The target is the bacterial copper chaperone CopZ.

Target sequence: MSESKVLKAILRVEGMSCSHCASAVEKALRKIEGVVGVRVDLTENKAEVEYLGRDIKDIIDSFNRGSHYRVSLFNNGKEGQSFL

Starting antibody Fv, numbered sequentially along each chain: VH: QVQLQQSDAELVKPGASVKISCKASGYTDPYVYMHWVKQKPEQGLEWIGYIILQVGFTKYNEKFKGKATLTADKSSSTAYMQLNSLTSEDSAVYFCKMSYYDYWGQGTTLTVSS VL: DIVMTQSQKFMSTSLGNRVSVTCKASQNIGKDLAWFQQKPGQSPKTLIYSASERASGVPDRFTGSGSGTDFTLTINNVQSEDLAEYFCQQNLLLPYTFGGGTKLEIK

Folding the sequences together gives this model.
């Protein structure tokens, strides 16, 4: 599969305070259609999300509806719309 | 106008494998999420997984990992589902479904007969 | 996994009546719910997406309502061709899951 065509976004994660929480955030993000990779940084309260074929804002909205945690774009912009 | 055409019904023996196809046409989306759904009488509908047709990325319901393998041929716009080590529990109608709107395949009936 | 429950497996009604099919999610799914109609011997057909949005070509006598955990499909002025099974599905989180279905009988 071509990971060079994968889009990336960095999300700020609220409510993440321990390694168990980081694992829960990762698992929740991976349950969203279009998410192909997740890397959570507990010390920075961030998640790097790799995705395809969806607007990152739709992924964020799905996560926030389905989780006790909240995420938002860390760097405001449509970085996922840059071509790979 | 989007259409999904599935391969014909299959009658197979236990222990065999089968490969069901779903050919998509009429779409313009740069990425197509093709979902697969199992329907048994009296047991309802179960989501198997999806494949992104253009890149081959897959996600599986844990229940079907090892049973189902999803693949795609971008050049023919065709998704495939291979079912392995067939038992009578795999006898069902299998649908492909494109994300959003009214695009379901017609269904492929699989009968596993001993 | 998110469990979708349709508590009524069978419903019976008469032509012209109003019926309501209910669906309950085991957690808040916002409006990420679809309703499908499956007539005997046919593939499912999407009636409602996003809890309340009718799919193209669906008569306006079909309405969806609810959000969060409790959802309703209402069929006004029931017609003979509405003989079918109705399923809800959540599409918020993988694995996507379906309700057990409600079979509508028309007498």
């Amino acid at each position: 599969m071509s990971e060079s065509k994968v889009l990336k976004a960095i999300l700020r994660v609220e409510g993440m305070s321990c390694s168990h929480c980081a694992s829960a955030v990762e698992k929740a993000l991976r349950k969203i259609e279009g998410v192909v990779g997740v890397r959570v940084d507990l010390t920075e309260n961030k998640a790097e999300v790799e995705y395809l074929g969806r607007d990152i804002k739709d992924i964020i909205d799905s996560f926030n509806r389905g989780s006790h945690y909240r995420v938002s774009l860390f760097n405001n912009g449509k970085e996922g719309q840059s071509f790979l | 106008q989007v259409q999904l055409q599935q391969s014909d019904a299959e009658l197979v023996k236990p222990g065999a494998s089968v490969k069901i196809s779903c050919k998509a046409s009429g779409y313009t989306d740069p990425y197509v999420y093709m979902h697969w759904v199992k329907q048994k009488p009296e047991q309802g509908l179960e989501w198997i997984g999806y494949i992104i047709l253009q890149v081959g990325f897959t996600k599986y319901n844990e229940k079907f990992k090892g049973k189902a393998t999803l693949t795609a041929d971008k050049s023919s716009s065709t998704a495939y589902m291979q079912l392995n080590s067939l038992t009578s529990e795999d006898s069902a109608v299998y649908f492909c479904k494109m994300s959003y709107y009214d695009y379901w395949g017609q269904g492929t009936t699989l009968t596993v007969s001993s | 996994d998110i469990v979708m429950t349709q508590s009524q497996k069978f419903m019976s009604t008469s032509l012209g009546n109003r019926v309501s099919v209910t669906c309950k999610a085991s957690q808040n799914i916002g409006k990420d719910l679809a309703w499908f109609q499956q007539k005997p011997g046919q593939s499912p057909k999407t009636l409602i997406y996003s809890a309340s949005e009718r799919a193209s070509g669906v008569p306006d006598r079909f309405t969806g309502s609810g959000s969060g955990t409790d959802f309703t499909l209402t069929i006004n002025n029931v017609q003979s061709e509405d003989l079918a099974e109705y399923f809800c599905q959540q599409n918020l989180l993988l694995p996507y899951t379906f309700g057990g279905g409600t079979k509508l009988e028309i007498k």

All structures and binding effects here are predicted from computer models, not measured.

## Mutant 1

Q: What do VH Tyr50 to Leu and VL Leu93 to Phe, Leu94 to Lys and Tyr96 to Lys do to affinity?

A: They sharply reduce predicted affinity. Originally, both tyrosines pack against target Glu33, with Tyr96 hydrogen-bonding to it and Tyr50 to the target's Gly34 backbone. Both leucines rest on target Lys31. The mutant has no reliable pose, and no single substitution can be blamed. The starting sequence remains the working design.

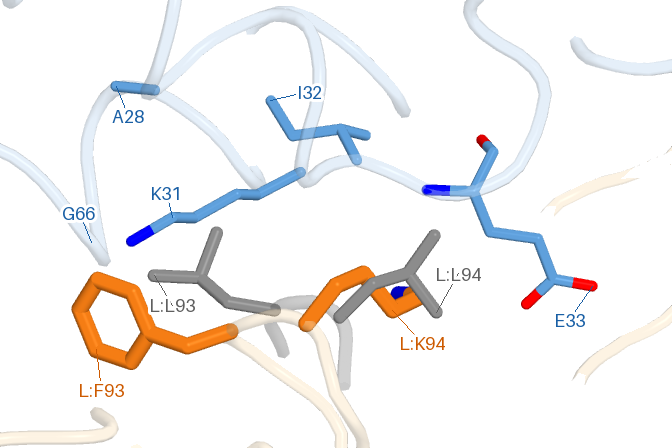
VL Leu94 to Lys and Leu93 to Phe, overlaid on the earlier pose near target Lys31, Glu33 and Gly66, with old side chains gray, new ones orange and target residues blue. Each close-up shows one of several predicted models, with close polar atoms joined by dashes; the discussion ignores those that don't recur across predictions.

## Mutant 2

Q: Is VL Leu92 to Phe worth making?

A: Probably not; binding is predicted to fall. This CDR-L3 leucine lies against the target's helical Ser62, Arg65 and Gly66. A rigid ring may fit poorly there, though the mutant's placement is uncertain. Leu92 stays.

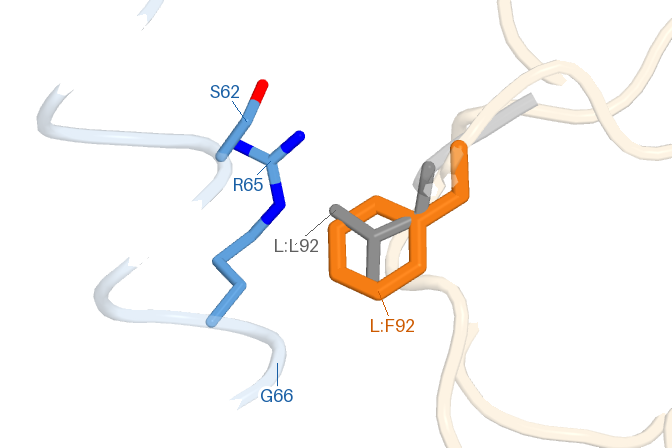
VL Leu92 to Phe beside target Ser62, Arg65 and Gly66.

## Mutant 3

Q: Is VH Phe57 to Trp with VL Leu94 to Met worth pursuing?

A: No, modelled binding is far worse. Phe57 in CDR-H2 covers target Val36, while Leu94 packs on target Lys31 and shares a backbone hydrogen bond with it. Both replacements remain hydrophobic, so shape may matter, but no dependable pose emerges. Neither is kept.

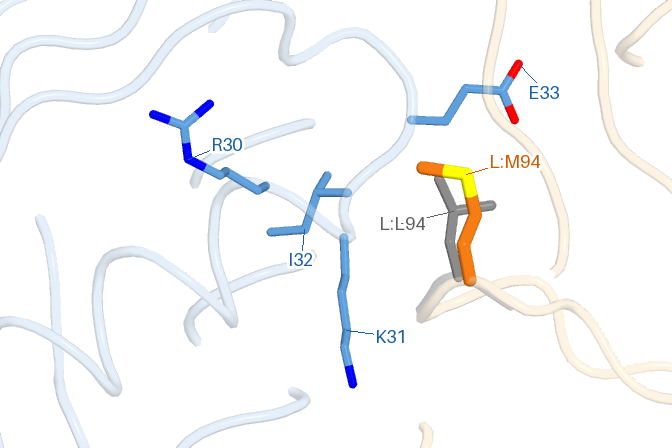
VL Leu94 to Met near target Arg30, Lys31 and Glu33.

## Mutant 4

Q: How does VH Ile52 to Val affect affinity?

A: Predicted affinity is about the same. Isoleucine packs against target Leu52, which the shorter valine only grazes, and VH His35 loses its hydrogen bond to target Glu33. Some loosening here seems tolerable. With nothing gained, Ile52 stays.

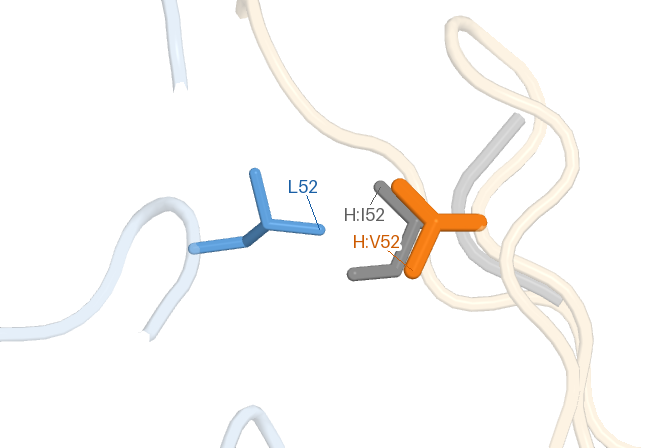
VH Ile52 to Val beside target Leu52.

## Mutant 5

Q: Are VH Pro30 to Lys and Met34 to Ile worth making?

A: Probably, yes; a gain in binding is predicted. Neither CDR-H1 position touches the target steadily, before or after, so direct contacts do not explain it. The pair may alter how the loop sits. This becomes the working design.

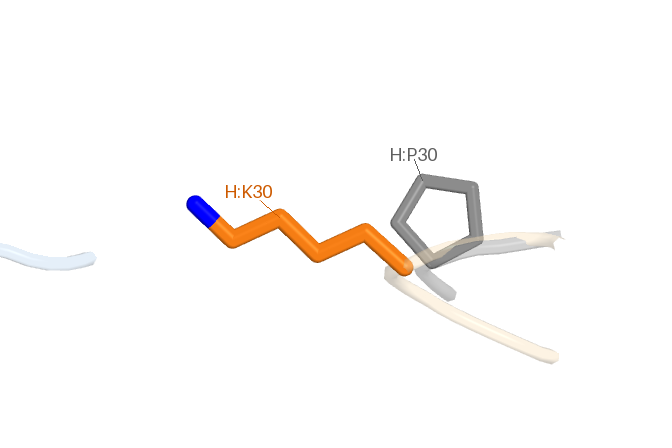
VH Pro30 to Lys, with no target residue near enough to draw.

## Mutant 6

Q: Is VH Ser99 to Asp worth pursuing?

A: No, it is expected to bind far worse. The CDR-H3 serine hydrogen-bonds to target Glu33. Aspartate would replace a small donor with a negative charge facing another, which probably explains why no convincing pose forms. Ser99 stays.

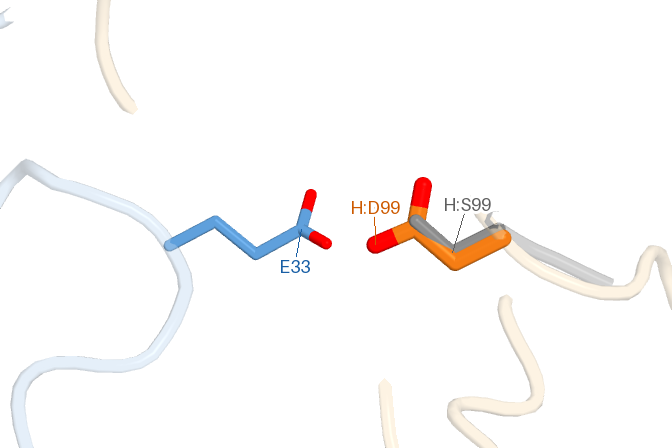
VH Ser99 to Asp, overlaid on the earlier pose beside target Glu33.

## Mutant 7

Q: What happens to affinity with VH Tyr31 to Asp and His35 to Leu, plus VL Leu93 to Val and Leu94 to Tyr?

A: Computed affinity drops steeply. In the working design, Tyr31 packs on target Leu52 and Gly53, and Leu94 on target Lys31; His35 and Leu93 make only light contact. Losing either packing contact could matter, but the complex cannot be modelled confidently. All four are discarded.

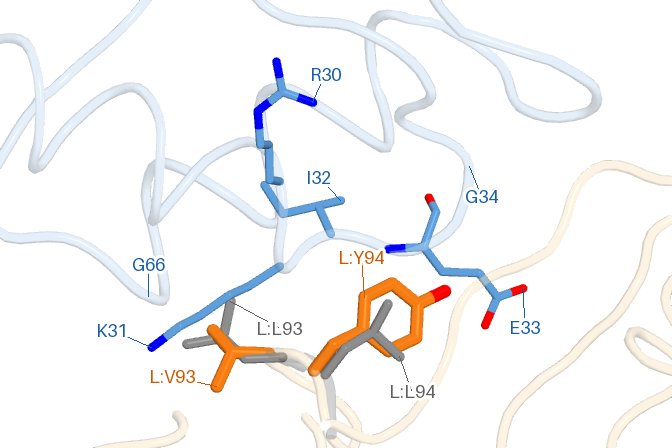
VL Leu94 to Tyr and Leu93 to Val, overlaid on the earlier pose near target Lys31, Ile32 and Gly66.

## Mutant 8

Q: Would VH Tyr33 to Glu with Val55 to Ile help?

A: Probably not; a large loss of binding is predicted. Tyr33 lies on target Glu33 and Gly34 and hydrogen-bonds to the backbone of target Leu52, a residue Val55 also packs against. No reliable pose results. Trading the ring for an acid near target Glu33 is a plausible cause, though not isolated. Neither is kept.

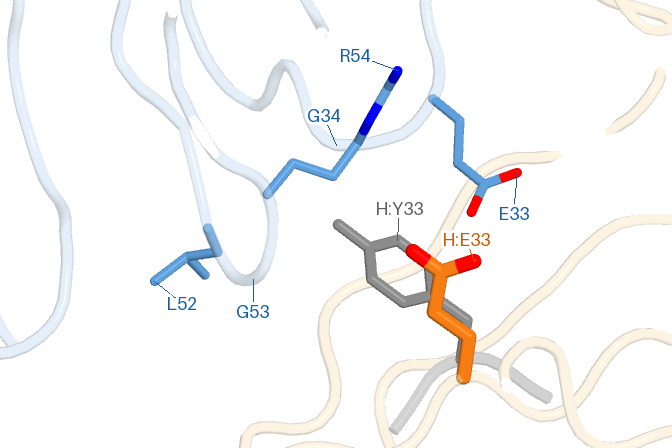
VH Tyr33 to Glu, overlaid on the earlier pose near target Glu33, Gly34 and Leu52.

## Mutant 9

Q: Is VH Phe57 to Tyr with VL Asp32 to Val worth pursuing?

A: No, predicted binding is weaker. Tyrosine keeps the packing on target Val36 and adds a hydrogen bond to the target's Val35 backbone. In CDR-L1, however, valine merely brushes target Arg65, where aspartate forms a salt bridge. That loss may outweigh the new bond. The working design stands.

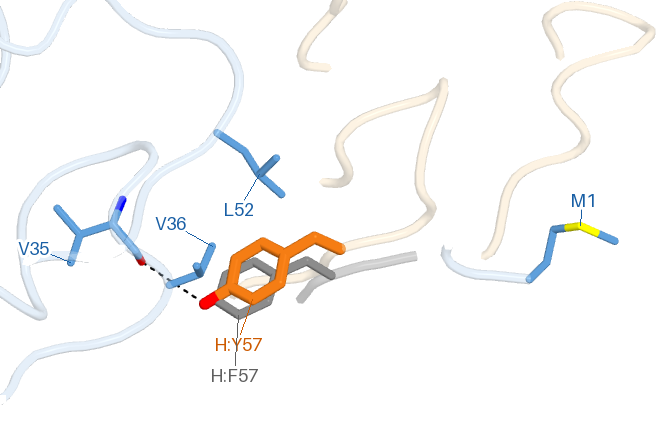
VH Phe57 to Tyr beside target Val35 and Val36.

## Mutant 10

Q: What do VH Ile52 to Leu and VL Tyr96 to Asn do to affinity?

A: They greatly lower it in the model. Ile52 contacts target Leu52, and Tyr96 both packs against and hydrogen-bonds to target Glu33. Asparagine may be too short for that double role, but the pose is uncertain and leucine could contribute too. Both are dropped.

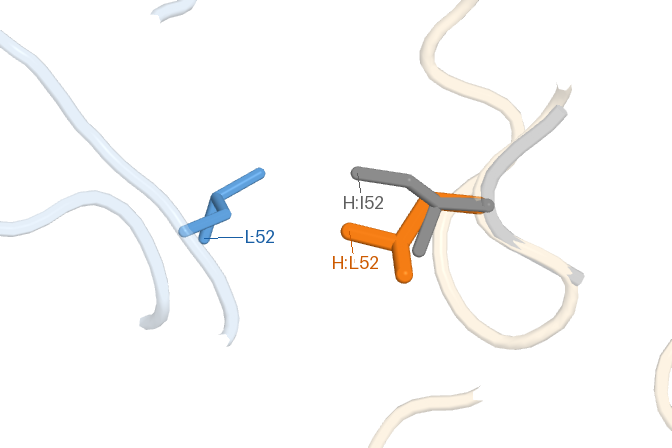
VH Ile52 to Leu beside target Leu52.

## Mutant 11

Q: Is VL Tyr96 to Leu worth making by itself?

A: Probably not; binding is predicted to fall sharply. Leucine offers target Glu33 neither a ring nor a hydroxyl, and no trustworthy pose remains. This lone substitution suggests that losing Tyr96 could also account for mutants 1 and 10. The tyrosine stays.

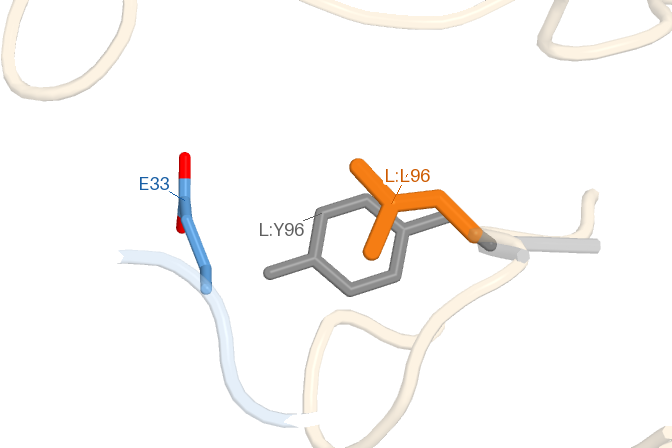
VL Tyr96 to Leu beside target Glu33.

## Mutant 12

Q: Is VH Tyr50 to Trp with VL Leu93 to Pro worth pursuing?

A: No, expected binding is much weaker. Tryptophan lacks the hydroxyl Tyr50 offers the target's Gly34 backbone. Leu93 only skims target Lys31, Ile32 and Gly66, but proline could distort CDR-L3. Either might explain the unresolved pose, and neither is kept.

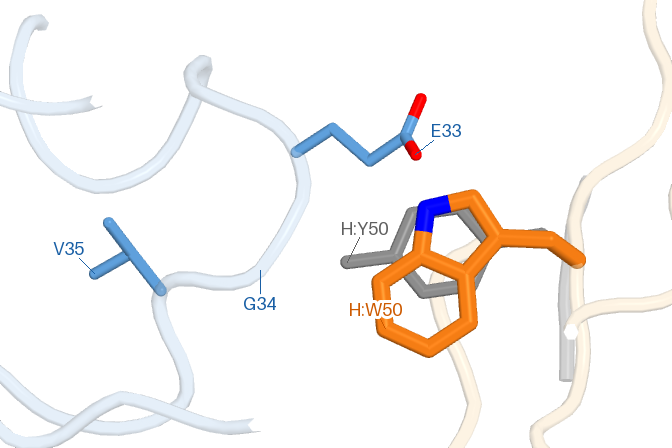
VH Tyr50 to Trp, overlaid on the earlier pose near target Glu33, Gly34 and Val35.

## Mutant 13

Q: What does VH Tyr33 to Phe do to affinity?

A: It raises predicted affinity greatly. The CDR-H1 ring still packs on target Glu33 and Gly34 and now also on Gly53, while the hydrogen bond to the target's Leu52 backbone disappears. Without its hydroxyl, the ring may settle closer to the exposed glycine backbones and cost less to bury. This becomes the working design.

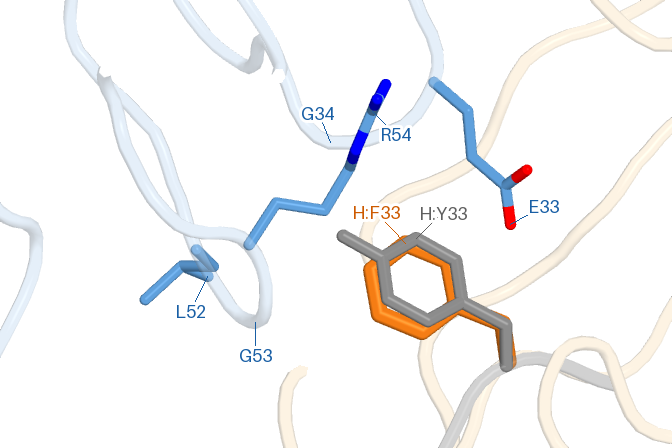
VH Tyr33 to Phe among target Glu33, Gly34, Leu52 and Gly53.

## Mutant 14

Q: Are VH Lys59 to Gly and VL Leu94 to Glu worth making?

A: Probably not; predicted binding falls a long way. Lys59 in CDR-H2 hydrogen-bonds to the backbone of target Arg30, despite their like charges. Glycine removes that repulsion but also the bond, and glutamate replaces the hydrophobic side chain on target Lys31. No credible pose is found, and both are discarded.

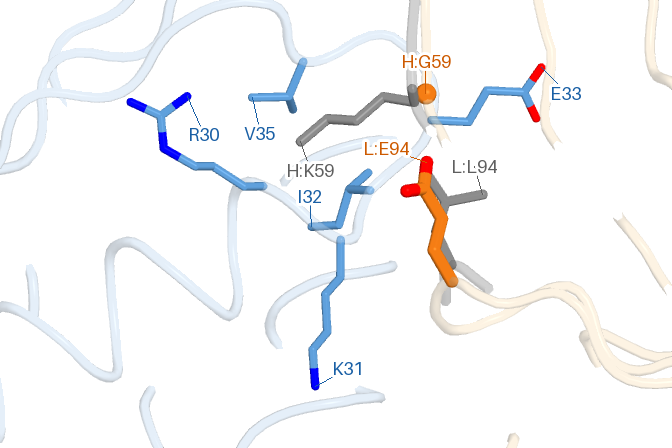
VL Leu94 to Glu and VH Lys59 to Gly, overlaid on the earlier pose near target Arg30 and Lys31.

## Mutant 15

Q: Is VH Tyr100 to Ser with VL Asp32 to Leu, Glu53 to Thr and Leu92 to Asp worth pursuing?

A: Yes, it is predicted to bind better. Leu32 gives up the salt bridge to target Arg65, but Asp92 supplies one, along with a hydrogen bond to target Ser62, where Leu92 only packs. VL Asn28 gains contact with Arg65, while VL Leu93 leaves target Gly66. Ser100 loses a faint contact with target Arg54, and VL position 53 has no steady contact either way. Unlike in mutant 9, Arg65 keeps an acidic partner, which may help, although no substitution is tested alone. All four are kept.

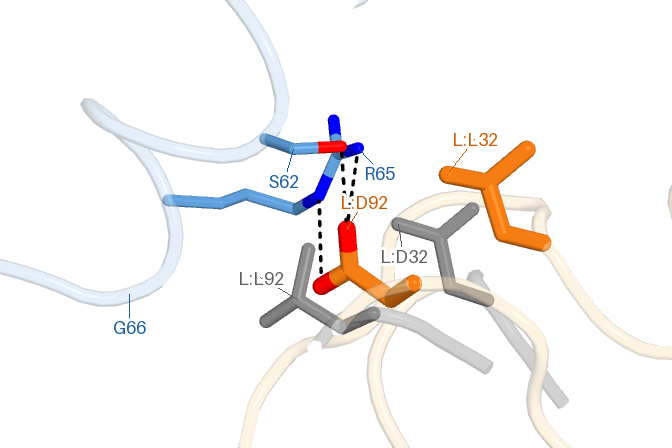
VL Leu92 to Asp and Asp32 to Leu beside target Ser62, Arg65 and Gly66.

## What CopZ wants from a binder

Mutant 15, which also carries the substitutions of mutants 5 and 13, is the best design overall. It has a confidently modelled interface and far better predicted binding than the start.

Final sequence: VH: QVQLQQSDAELVKPGASVKISCKASGYTDKYVFIHWVKQKPEQGLEWIGYIILQVGFTKYNEKFKGKATLTADKSSSTAYMQLNSLTSEDSAVYFCKMSSYDYWGQGTTLTVSS VL: DIVMTQSQKFMSTSLGNRVSVTCKASQNIGKLLAWFQQKPGQSPKTLIYSASTRASGVPDRFTGSGSGTDFTLTINNVQSEDLAEYFCQQNDLLPYTFGGGTKLEIK

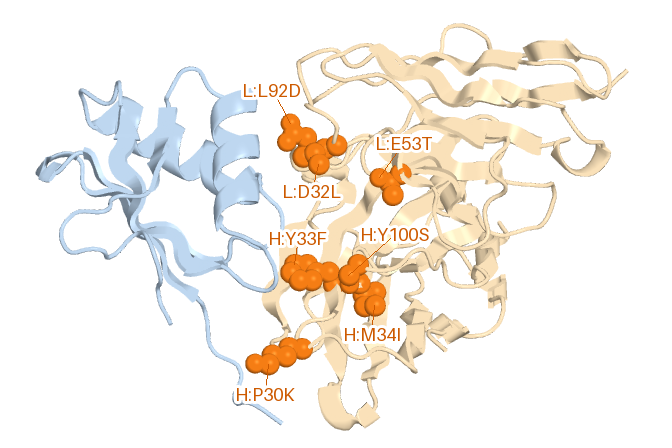
The final complex, with CopZ pale blue, the binder pale orange and side chains that differ from the start as orange spheres.

The predictions favor surrounding the target's loop residue Glu33 with hydrogen-bond donors and rings: VH His35, Ser99 and Tyr50, and especially VL Tyr96. They prefer phenylalanine at VH 33, against target Gly34 and Gly53.

Around this center, the best model places VH Tyr31, Ile52 and Val55 on target Leu52, and VH Phe57 on target Val36. VL Leu94 packs on target Lys31, and VH Lys59 bonds to the target's Arg30 backbone. Target Arg65 appears to want an acidic partner, supplied here by VL Asp92.

The predictions disfavor an acid facing target Glu33, loss of VL Tyr96 and phenylalanine at VL 92. Every replacement of VH Tyr50 or VL Leu94 also fares badly, though always alongside other substitutions.